The target was the RNA polymerase sigma-70 region 4 domain-containing protein from Hoylesella, or possibly one domain of it.

Target sequence: MDALTAEMHAVLMHLGQNPGCISHRMEHYIEHIFHLLPADHETIALQYFGIFGKTAVPLDRLAETNGYSLETMAMQIETDLRRLAVTPEWQMVRQLIQF

Starting nanobody, numbered sequentially along the chain: EVQLVESGGGLVQPGGSLRLSCAASGRIFRIYSMAWYRQAPGKGRELVAGITSGGSTDYADSVKGRFTISRDNAKNTLYLQMNSLRPEDTAVYYCVALPVGSVDYFHGPDYLGSYWGQGTLVTVSS

The two are predicted to dock like this:
Amino acid sequence: MDALTAEMHAVLMHLGQNPGCISHRMEHYIEHIFHLLPADHETIALQYFGIFGKTAVPLDRLAETNGYSLETMAMQIETDLRRLAVTPEWQMVRQLIQF
Amino acid sequence: EVQLVESGGGLVQPGGSLRLSCAASGRIFRIYSMAWYRQAPGKGRELVAGITSGGSTDYADSVKGRFTISRDNAKNTLYLQMNSLRPEDTAVYYCVALPVGSVDYFHGPDYLGSYWGQGTLVTVSS
């Protein structure tokens, strides 16, 4: 992953594993950023990270459930994050988010 | 991507000590769990010690009481203090950043978004 996408991945993994680590207002803002993805891609991403009401699902189980190879599932998640990471909305999160 | 650079390896006599350092690039070091893995010649990689972003630690049984893992989030640096070194500690030591928050994940190191250093050689020999 490129540096910006990797940062976003790590932030979202941290959010899923540490509920309440950021303000409720910032969580709500990030939740709306995911609406920029197609609905099925959004659902898979939320399940992967275990955020916004989803229980975290291991990558291999996500791949199996969706009929993908592990490699294809990982590529979809990475590609979707790359799309979100370059948005003005995510750039605002990067500037404001504190842990 | 996170870049990790190990230092502090070298040749040491049995019973000696070394301190390994791992310098991390990137602004988000503090949210990663960090670990040291080692690989001896002809063997697989094994966990040596791990420390979560929250400070919880895990150690391989073979190093408990001899090695201490620590991190300095202000300096983006991971450390391994190795005391009472033995010939079986001879290996290449790798610094690893993992995007997971539980010590249980140190035993399966190949996660999406994990990063490995190039390694530093530690040789324990008379």

All structures and effects on binding were computed rather than measured, so they may be mistaken.

The first mutant, Ile28→Leu/Phe106→Leu/Tyr111→Phe, had higher predicted affinity than the starting nanobody and became the reference, the design to build on and compare against. In CDR1, Leu28 lay against the target's Glu7, as isoleucine had. Positions 106 and 111 in CDR3 made no lasting contact before or after, so the contacts did not explain the gain.

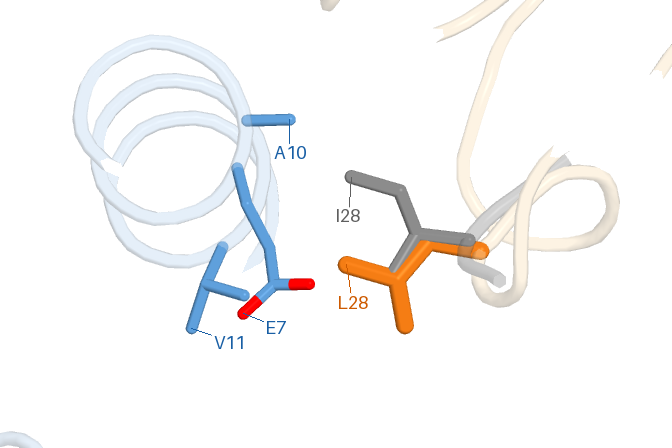
Ile28→Leu is shown with the old side chain in gray, the new one in orange, and target residues Glu7, Ala10 and Val11 in blue. Throughout, dashed lines are the polar contacts of just the one model drawn; the text counts only contacts that most of the models share.

Leu28→Ile/Arg30→Tyr/Ser102→Phe was predicted to be severely damaging and was dropped. In the reference, Arg30 of CDR1 hydrogen-bonded to the backbone of target Phe99, and Ser102 of CDR3 grazed target Gln17. The mutant could not be placed reliably on the target. Losing a positive side chain there may have mattered, but so may the bulk at 102 or the return of isoleucine beside target Glu7.

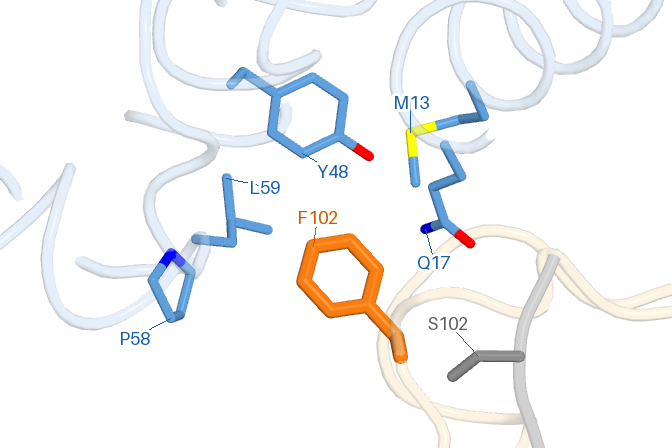
Ser102→Phe is overlaid on the reference pose, near target Met13, Gln17, Tyr48, Pro58 and Leu59.

With Arg27→His/Leu28→Phe/Tyr115→Trp, predicted affinity was far lower, and the reference stood. Arg27 in CDR1 had formed a salt bridge with target Glu7 and a hydrogen bond to the backbone of target Arg94, while Tyr115 in CDR3 only brushed target Ala6. Histidine, shorter and mostly neutral, would plausibly struggle to replace that arginine, though no dependable complex emerged to show it.

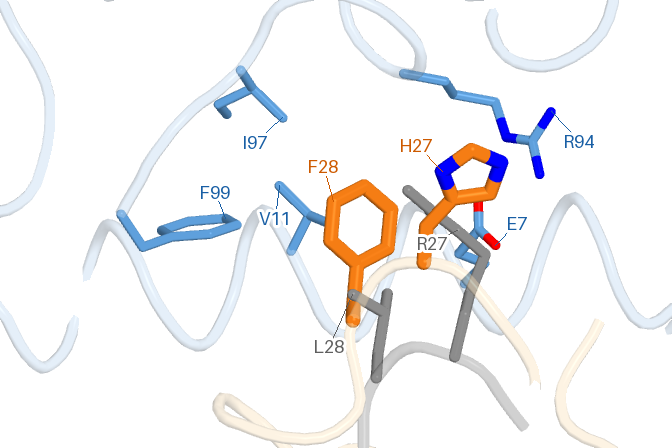
Leu28→Phe and Arg27→His appear with target Glu7, Val11, Arg94, Ile97 and Phe99.

Gly108→Ser was predicted to be advantageous and was carried forward. Neither residue at this CDR3 position held a contact with the target. Elsewhere, binder Glu1 and Ile31 actually lost their packing against target Ala3 and Val11, respectively. The gain belonged to this one mutation, yet the contacts gave no reason for it. Serine is less flexible than glycine and perhaps steadied the loop.

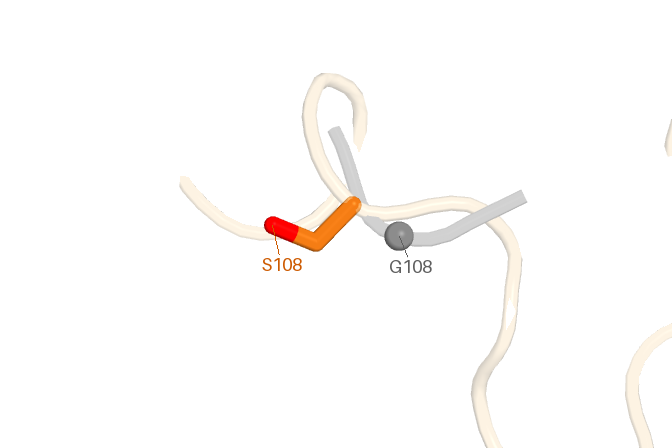
Gly108→Ser is shown with no target residue near enough to draw.

Gly113→Leu gave much lower predicted affinity and was discarded. This CDR3 glycine had sat just within reach of target Met1 and His9, and with leucine no convincing binding arrangement was found. The likely reading was that the position had little room for a large side chain, or needed a backbone shape that glycine adopts easily.

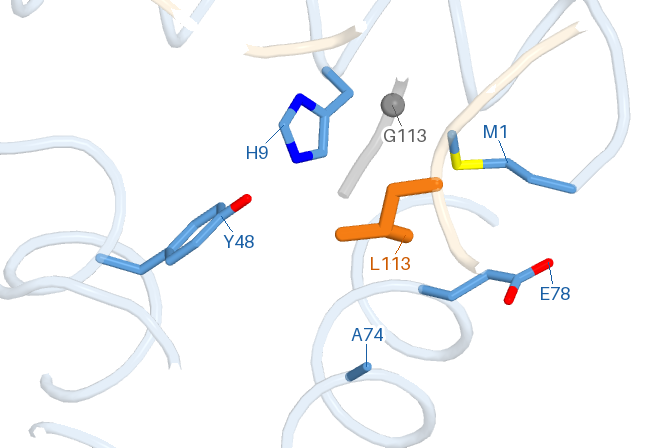
Gly113→Leu is seen among target Met1, His9, Tyr48, Ala74 and Glu78.

Tyr32→Phe/Leu112→Tyr was predicted to be damaging and was not kept. In CDR1, Phe32 added target Ala6 and Glu7 to tyrosine's contact with Ala10. In CDR3, however, Leu112 had rested on target Met1, His9 and Ile77, and Tyr112 retained only His9. The nanobody shifted, with Arg27 losing its salt bridge but gaining a hydrogen bond to the backbone of target Ile97. A larger, more polar ring may have fitted leucine's site poorly.

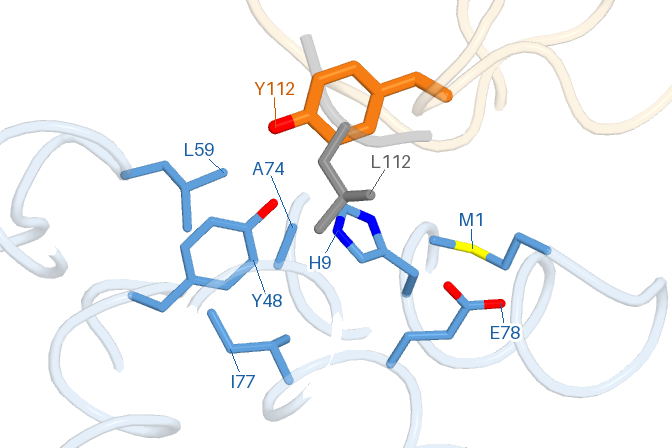
Leu112→Tyr is drawn with target residues including Met1, His9, Tyr48 and Ile77.

Predicted affinity was far lower for Leu28→Asp/Leu112→Asn, so both leucines stayed. With no trustworthy model of the complex, only the old contacts offered clues. Aspartate would have brought a negative charge beside target Glu7, and asparagine a polar amide against target Met1 and Ile77. Either mismatch could have been costly.

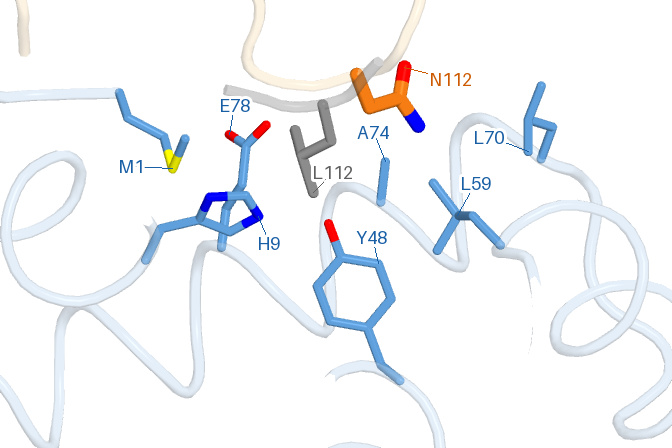
Leu112→Asn is superimposed on the reference pose, with target residues including Met1, His9, Tyr48 and Ala74.

Gly101→Leu/Tyr105→Leu, both in CDR3, was predicted to be strongly damaging and was set aside. Gly101 had hydrogen-bonded through its backbone to target Gln17, whereas Tyr105 had no regular partner. The mutant had no well-defined position on the target. A branched, greasy side chain at 101 may have suited that polar spot badly, although an effect of 105 on the loop remained possible.

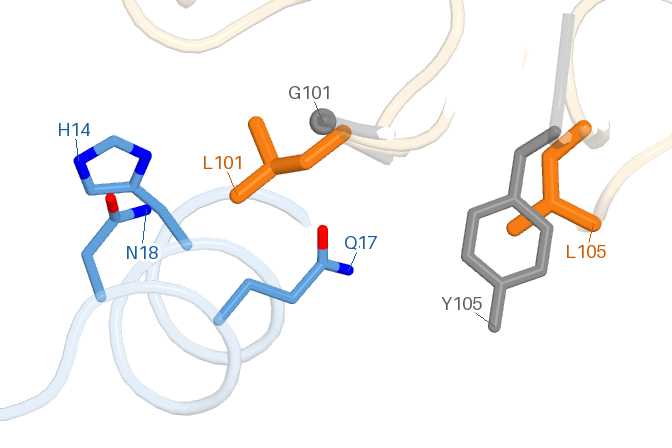
Gly101→Leu and Tyr105→Leu are shown with target His14, Gln17 and Asn18.

Tyr32→Trp/Tyr105→Asp had higher predicted affinity and became the reference. Trp32 covered target Ala6 as well as Ala10, while position 105 still stayed clear of the target. Binder Glu1 regained target Ala3, and Leu28 reached target Phe99. Arg27 gave up its salt bridge, but moved away from the like charge of target Arg94 and bonded to the backbone of Ile97. Two alanines a helical turn apart offer a flat surface, which plausibly suited the broad indole ring.

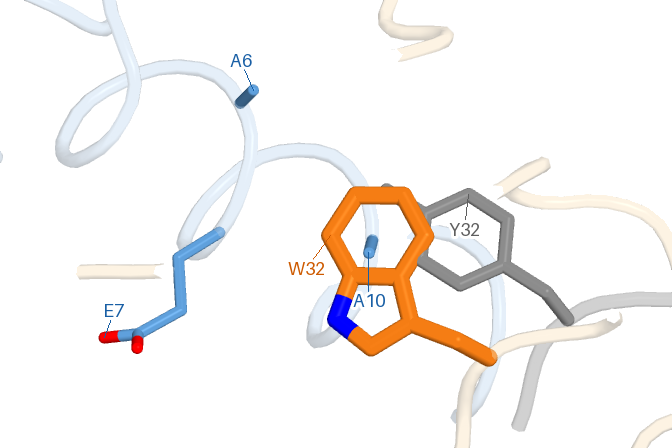
Tyr32→Trp faces target Ala6, Glu7 and Ala10.

Arg30→Lys/Gly101→Arg was predicted to be advantageous, and both mutations were adopted. Lys30 preserved the hydrogen bond to the backbone of target Phe99, though not arginine's packing there. Where Gly101 had by now only skimmed target Gln17, Arg101 lay against it and bonded to its backbone. Binder Leu112 also recovered a contact with target His9. Arginine's flexible stem and polar tip might explain why it fitted where leucine apparently had not.

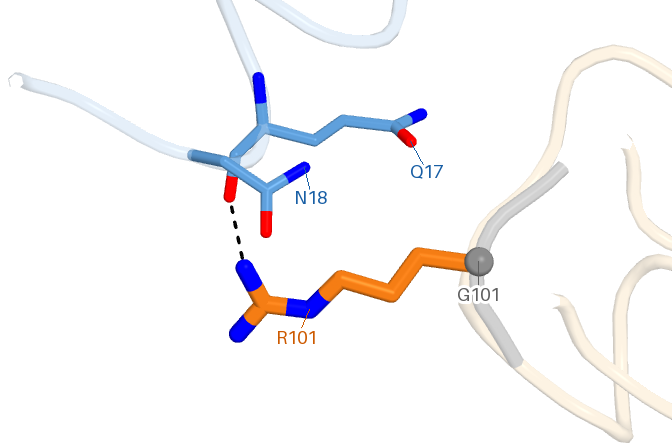
Gly101→Arg appears beside target Gln17 and Asn18.

For Arg27→Tyr/Pro99→Leu/Arg101→Ser, predicted affinity was much lower, and the reference was unchanged. Three contact points were altered at once. Arg27 had bonded to the backbone of target Arg94 and Ile97, Pro99 in CDR3 had nestled against target His9, Ala10 and Met13, and Arg101 had held target Gln17. No reliable complex was obtained, and the blame could not be divided.

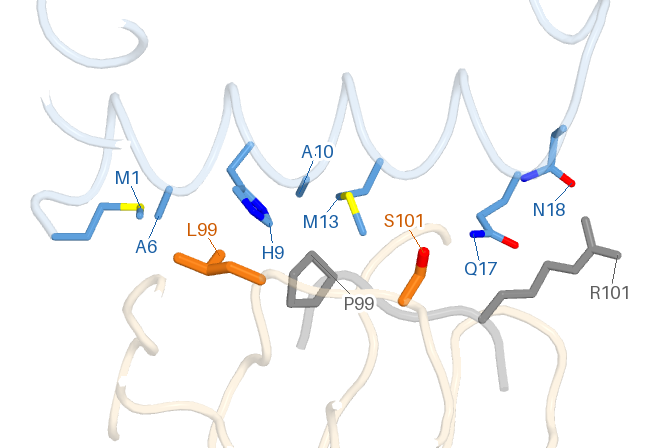
Pro99→Leu and Arg101→Ser are drawn with target residues including His9, Ala10, Met13 and Gln17.

Val100→Lys/Arg101→Gly was predicted to be damaging and went no further. Lys100 in CDR3 leaned on target Met13 and Gln17, where valine had hardly reached Gln17, and Gly101 bonded to that glutamine through its own backbone. Binder Phe111 gained target Leu59 and Leu70. Meanwhile, binder Glu1, Arg27 and Trp32 lost target Ala3, Ile97 and Ala6, respectively. The gains around CDR3 seemed to come at the expense of the other side of the interface.

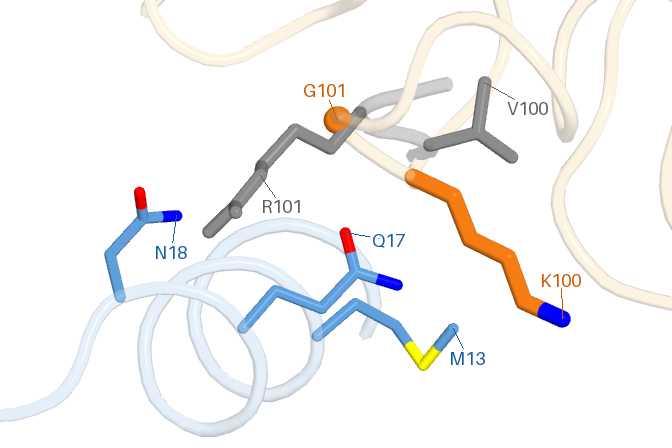
Arg101→Gly and Val100→Lys are seen near target Met13, Gln17 and Asn18.

Ile31→Tyr/Leu112→Phe showed far lower predicted affinity and was rejected. Ile31 in CDR1 had been tucked among target Ala10, Val11, His14 and Phe99, and Leu112 among target Met1, His9, Tyr48 and Ala74. Aromatic rings at both sites may have overfilled the interface, but the mutant's placement was too uncertain to tell.

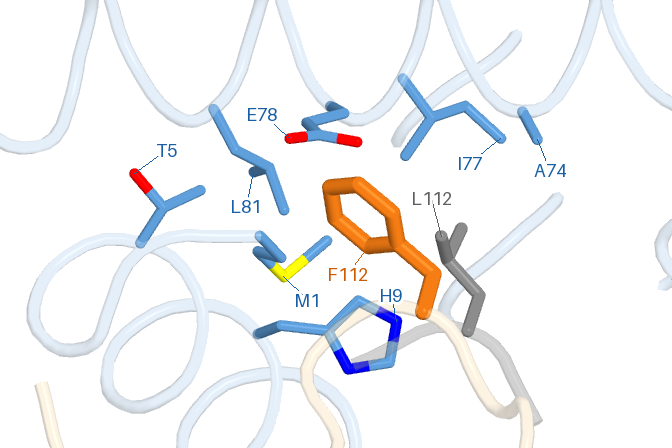
Leu112→Phe is laid over the reference pose, with target residues including Met1, His9, Ala74 and Ile77.

Arg101→Gly/Tyr115→Ile was predicted to be advantageous and became the reference. Ile115 sat against target Ala6, whereas tyrosine had met Ala3. Gly101 kept a link to target Gln17 through its backbone, and Leu112 lost target His9 and Tyr48. Because the same return to glycine had accompanied a loss when paired with Lys100, the compact hydrophobic residue at 115 was the likelier source of the gain, though it was not tested alone.

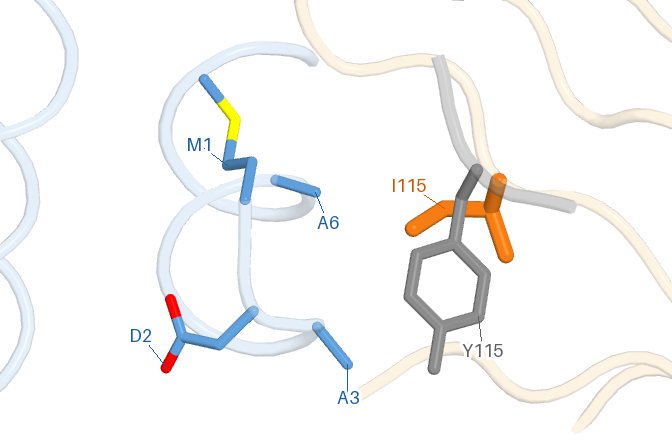
Tyr115→Ile is shown next to target Met1, Asp2, Ala3 and Ala6.

Predicted affinity was lower with Ile31→Leu/Leu112→Phe, and neither mutation was retained. Phe112 kept leucine's contacts with target Met1 and Ala74 and added His9, Tyr48, Leu59 and Ile77. But Leu31 no longer reached target Ala10, and the hydrogen bonds from Lys30 to target Phe99 and from Gly101 to target Gln17 disappeared. Wider packing at one site evidently did not make up for a poorer fit elsewhere.

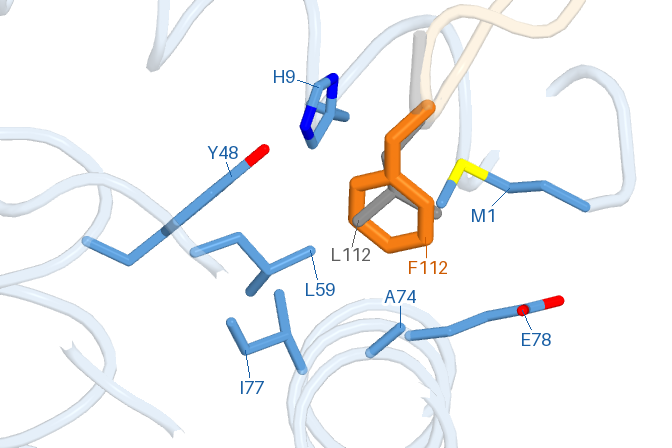
Leu112→Phe appears amid target Met1, His9, Tyr48, Leu59, Ala74, Ile77 and Glu78.

Leu28→Phe/Ser53→Asp was predicted to be tolerated, with essentially no change, so the reference stayed. Phe28 added target Val11 and Ile97 to leucine's contacts with Glu7 and Phe99. In CDR2, Asp53 remained at the fringe, lightly touching target His14 and now Asn18. There was room for a ring at 28, which suggested that His27 or Trp115 had contributed to the earlier loss involving Phe28.

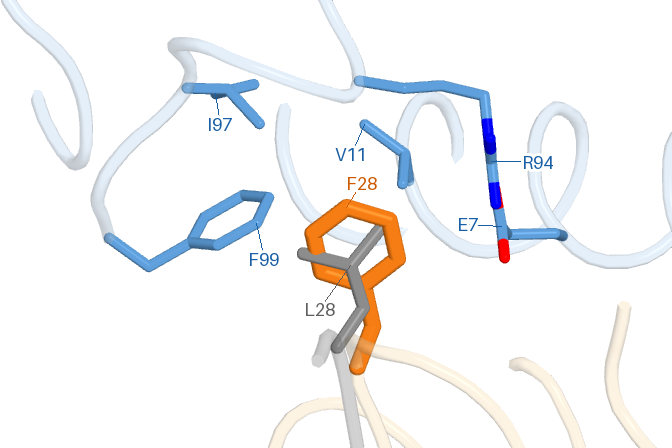
Leu28→Phe is drawn beside target Glu7, Val11, Arg94, Ile97 and Phe99.

Lys30→Tyr/Ile31→Val/Leu112→Thr was predicted to be very damaging and was dropped. Tyr30 still touched target Phe99 but lacked lysine's hydrogen bond. Val31 kept all of isoleucine's partners, and Thr112 bonded to the backbone of target Met1 while losing Ala74. Elsewhere, Ser53 gained a hydrogen bond to target His14, and Gly101 lost its bond to target Gln17. The new polar contacts may have been a poor exchange for the lost charge and hydrophobic bulk.

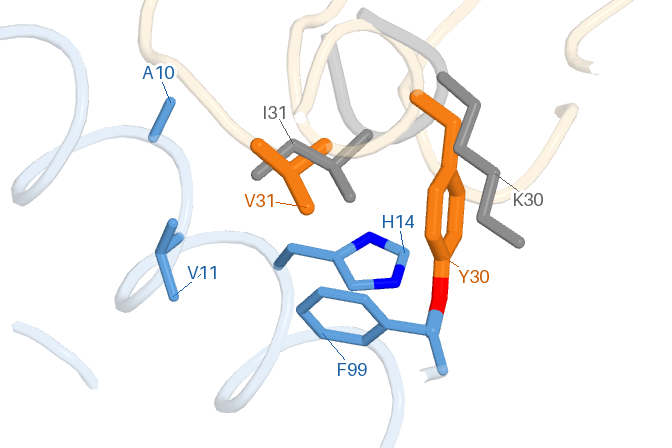
Ile31→Val and Lys30→Tyr are shown with target Ala10, Val11, His14 and Phe99.

Leu28→Ile/Ile115→Tyr, which restored two starting residues, had much lower predicted affinity and was not adopted. Ile28 stayed on target Glu7 but exchanged Phe99 for Val11, and Tyr115 met target Ala3 instead of Ala6. These were modest changes for so large a loss. They supported the value of Leu28, Ile115 or both, without separating them.

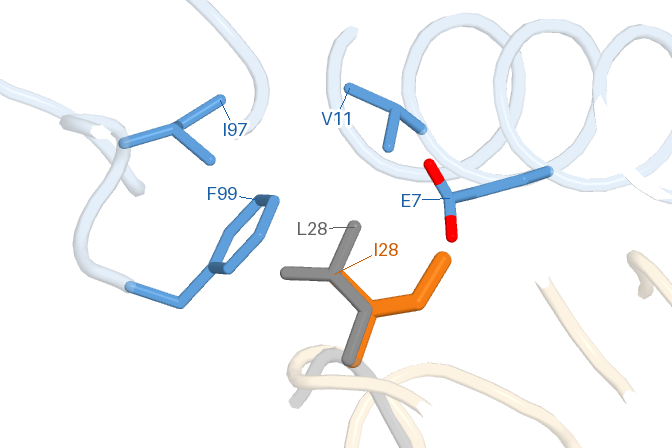
Leu28→Ile is seen with target Glu7, Val11, Ile97 and Phe99.

Lys30→Tyr/Pro99→Asn/Phe111→Val was predicted to be severely damaging, and the reference held. This time Tyr30 kept both the packing and the backbone hydrogen bond with target Phe99. Binder Asn99 gained a hydrogen bond to target His9 but lost proline's contact with Met13, and Val111 fell short of that same methionine, which Phe111 had covered. Uncovering this hydrophobic residue was a plausible cause, alongside the loss of proline's rigidity and lysine's charge.

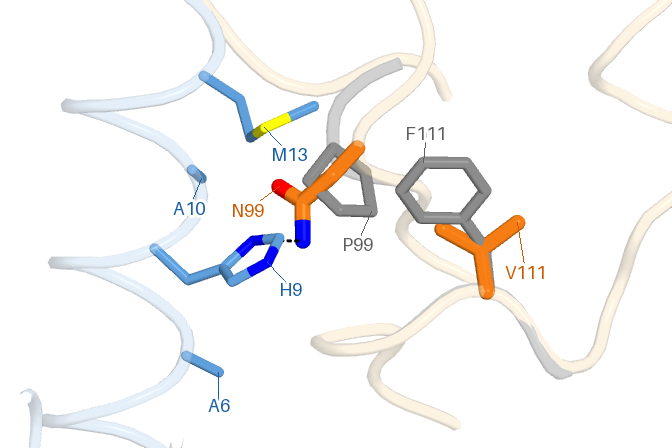
Pro99→Asn and Phe111→Val appear with target Ala6, His9, Ala10 and Met13.

The best design overall was the reference established by Arg101→Gly/Tyr115→Ile. Its modelled interface was confident, and its predicted affinity was far higher than that of the starting nanobody, from which it differed by Ile28→Leu/Arg30→Lys/Tyr32→Trp/Tyr105→Asp/Phe106→Leu/Gly108→Ser/Tyr111→Phe/Tyr115→Ile.

Final sequence: EVQLVESGGGLVQPGGSLRLSCAASGRLFKIWSMAWYRQAPGKGRELVAGITSGGSTDYADSVKGRFTISRDNAKNTLYLQMNSLRPEDTAVYYCVALPVGSVDDLHSPDFLGSIWGQGTLVTVSS

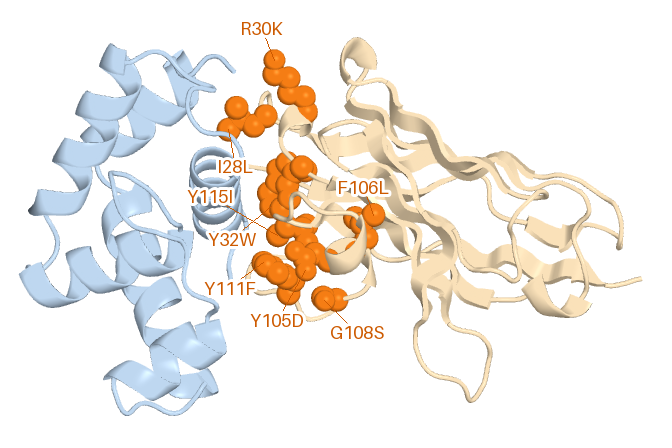
The whole final complex is shown with the target in pale blue, the binder in pale orange, and side chains that differ from the start as orange spheres.

What the predictions favored was a closely fitted hydrophobic cover over the target helix from Ala6 to His14. On the binder, that meant a broad ring at 32 over the two alanines, isoleucine at 31 and 115, and Pro99 and Phe111 against target Met13. Leucine suited position 112, beside target Met1 and Ala74, and also position 28, where phenylalanine was tolerated. Polar contacts framed this patch: Arg27 and a lysine or arginine at 30 bonded to the backbone at the end of the target chain, and glycine or arginine at 101 engaged target Gln17. Serine was favored over glycine at 108, even without a contact.

The clearest thing to avoid was leucine in place of binder Gly113. The other warnings came from combined mutations and were less certain: replacing Arg27, Ile31 or Pro99, putting tyrosine at 30, isoleucine or aspartate at 28, or an aromatic or polar residue at 112. Extra contacts alone did not ensure higher predicted affinity, and the predictions tended to favor side chains that let CDR1 and CDR3 stay seated together.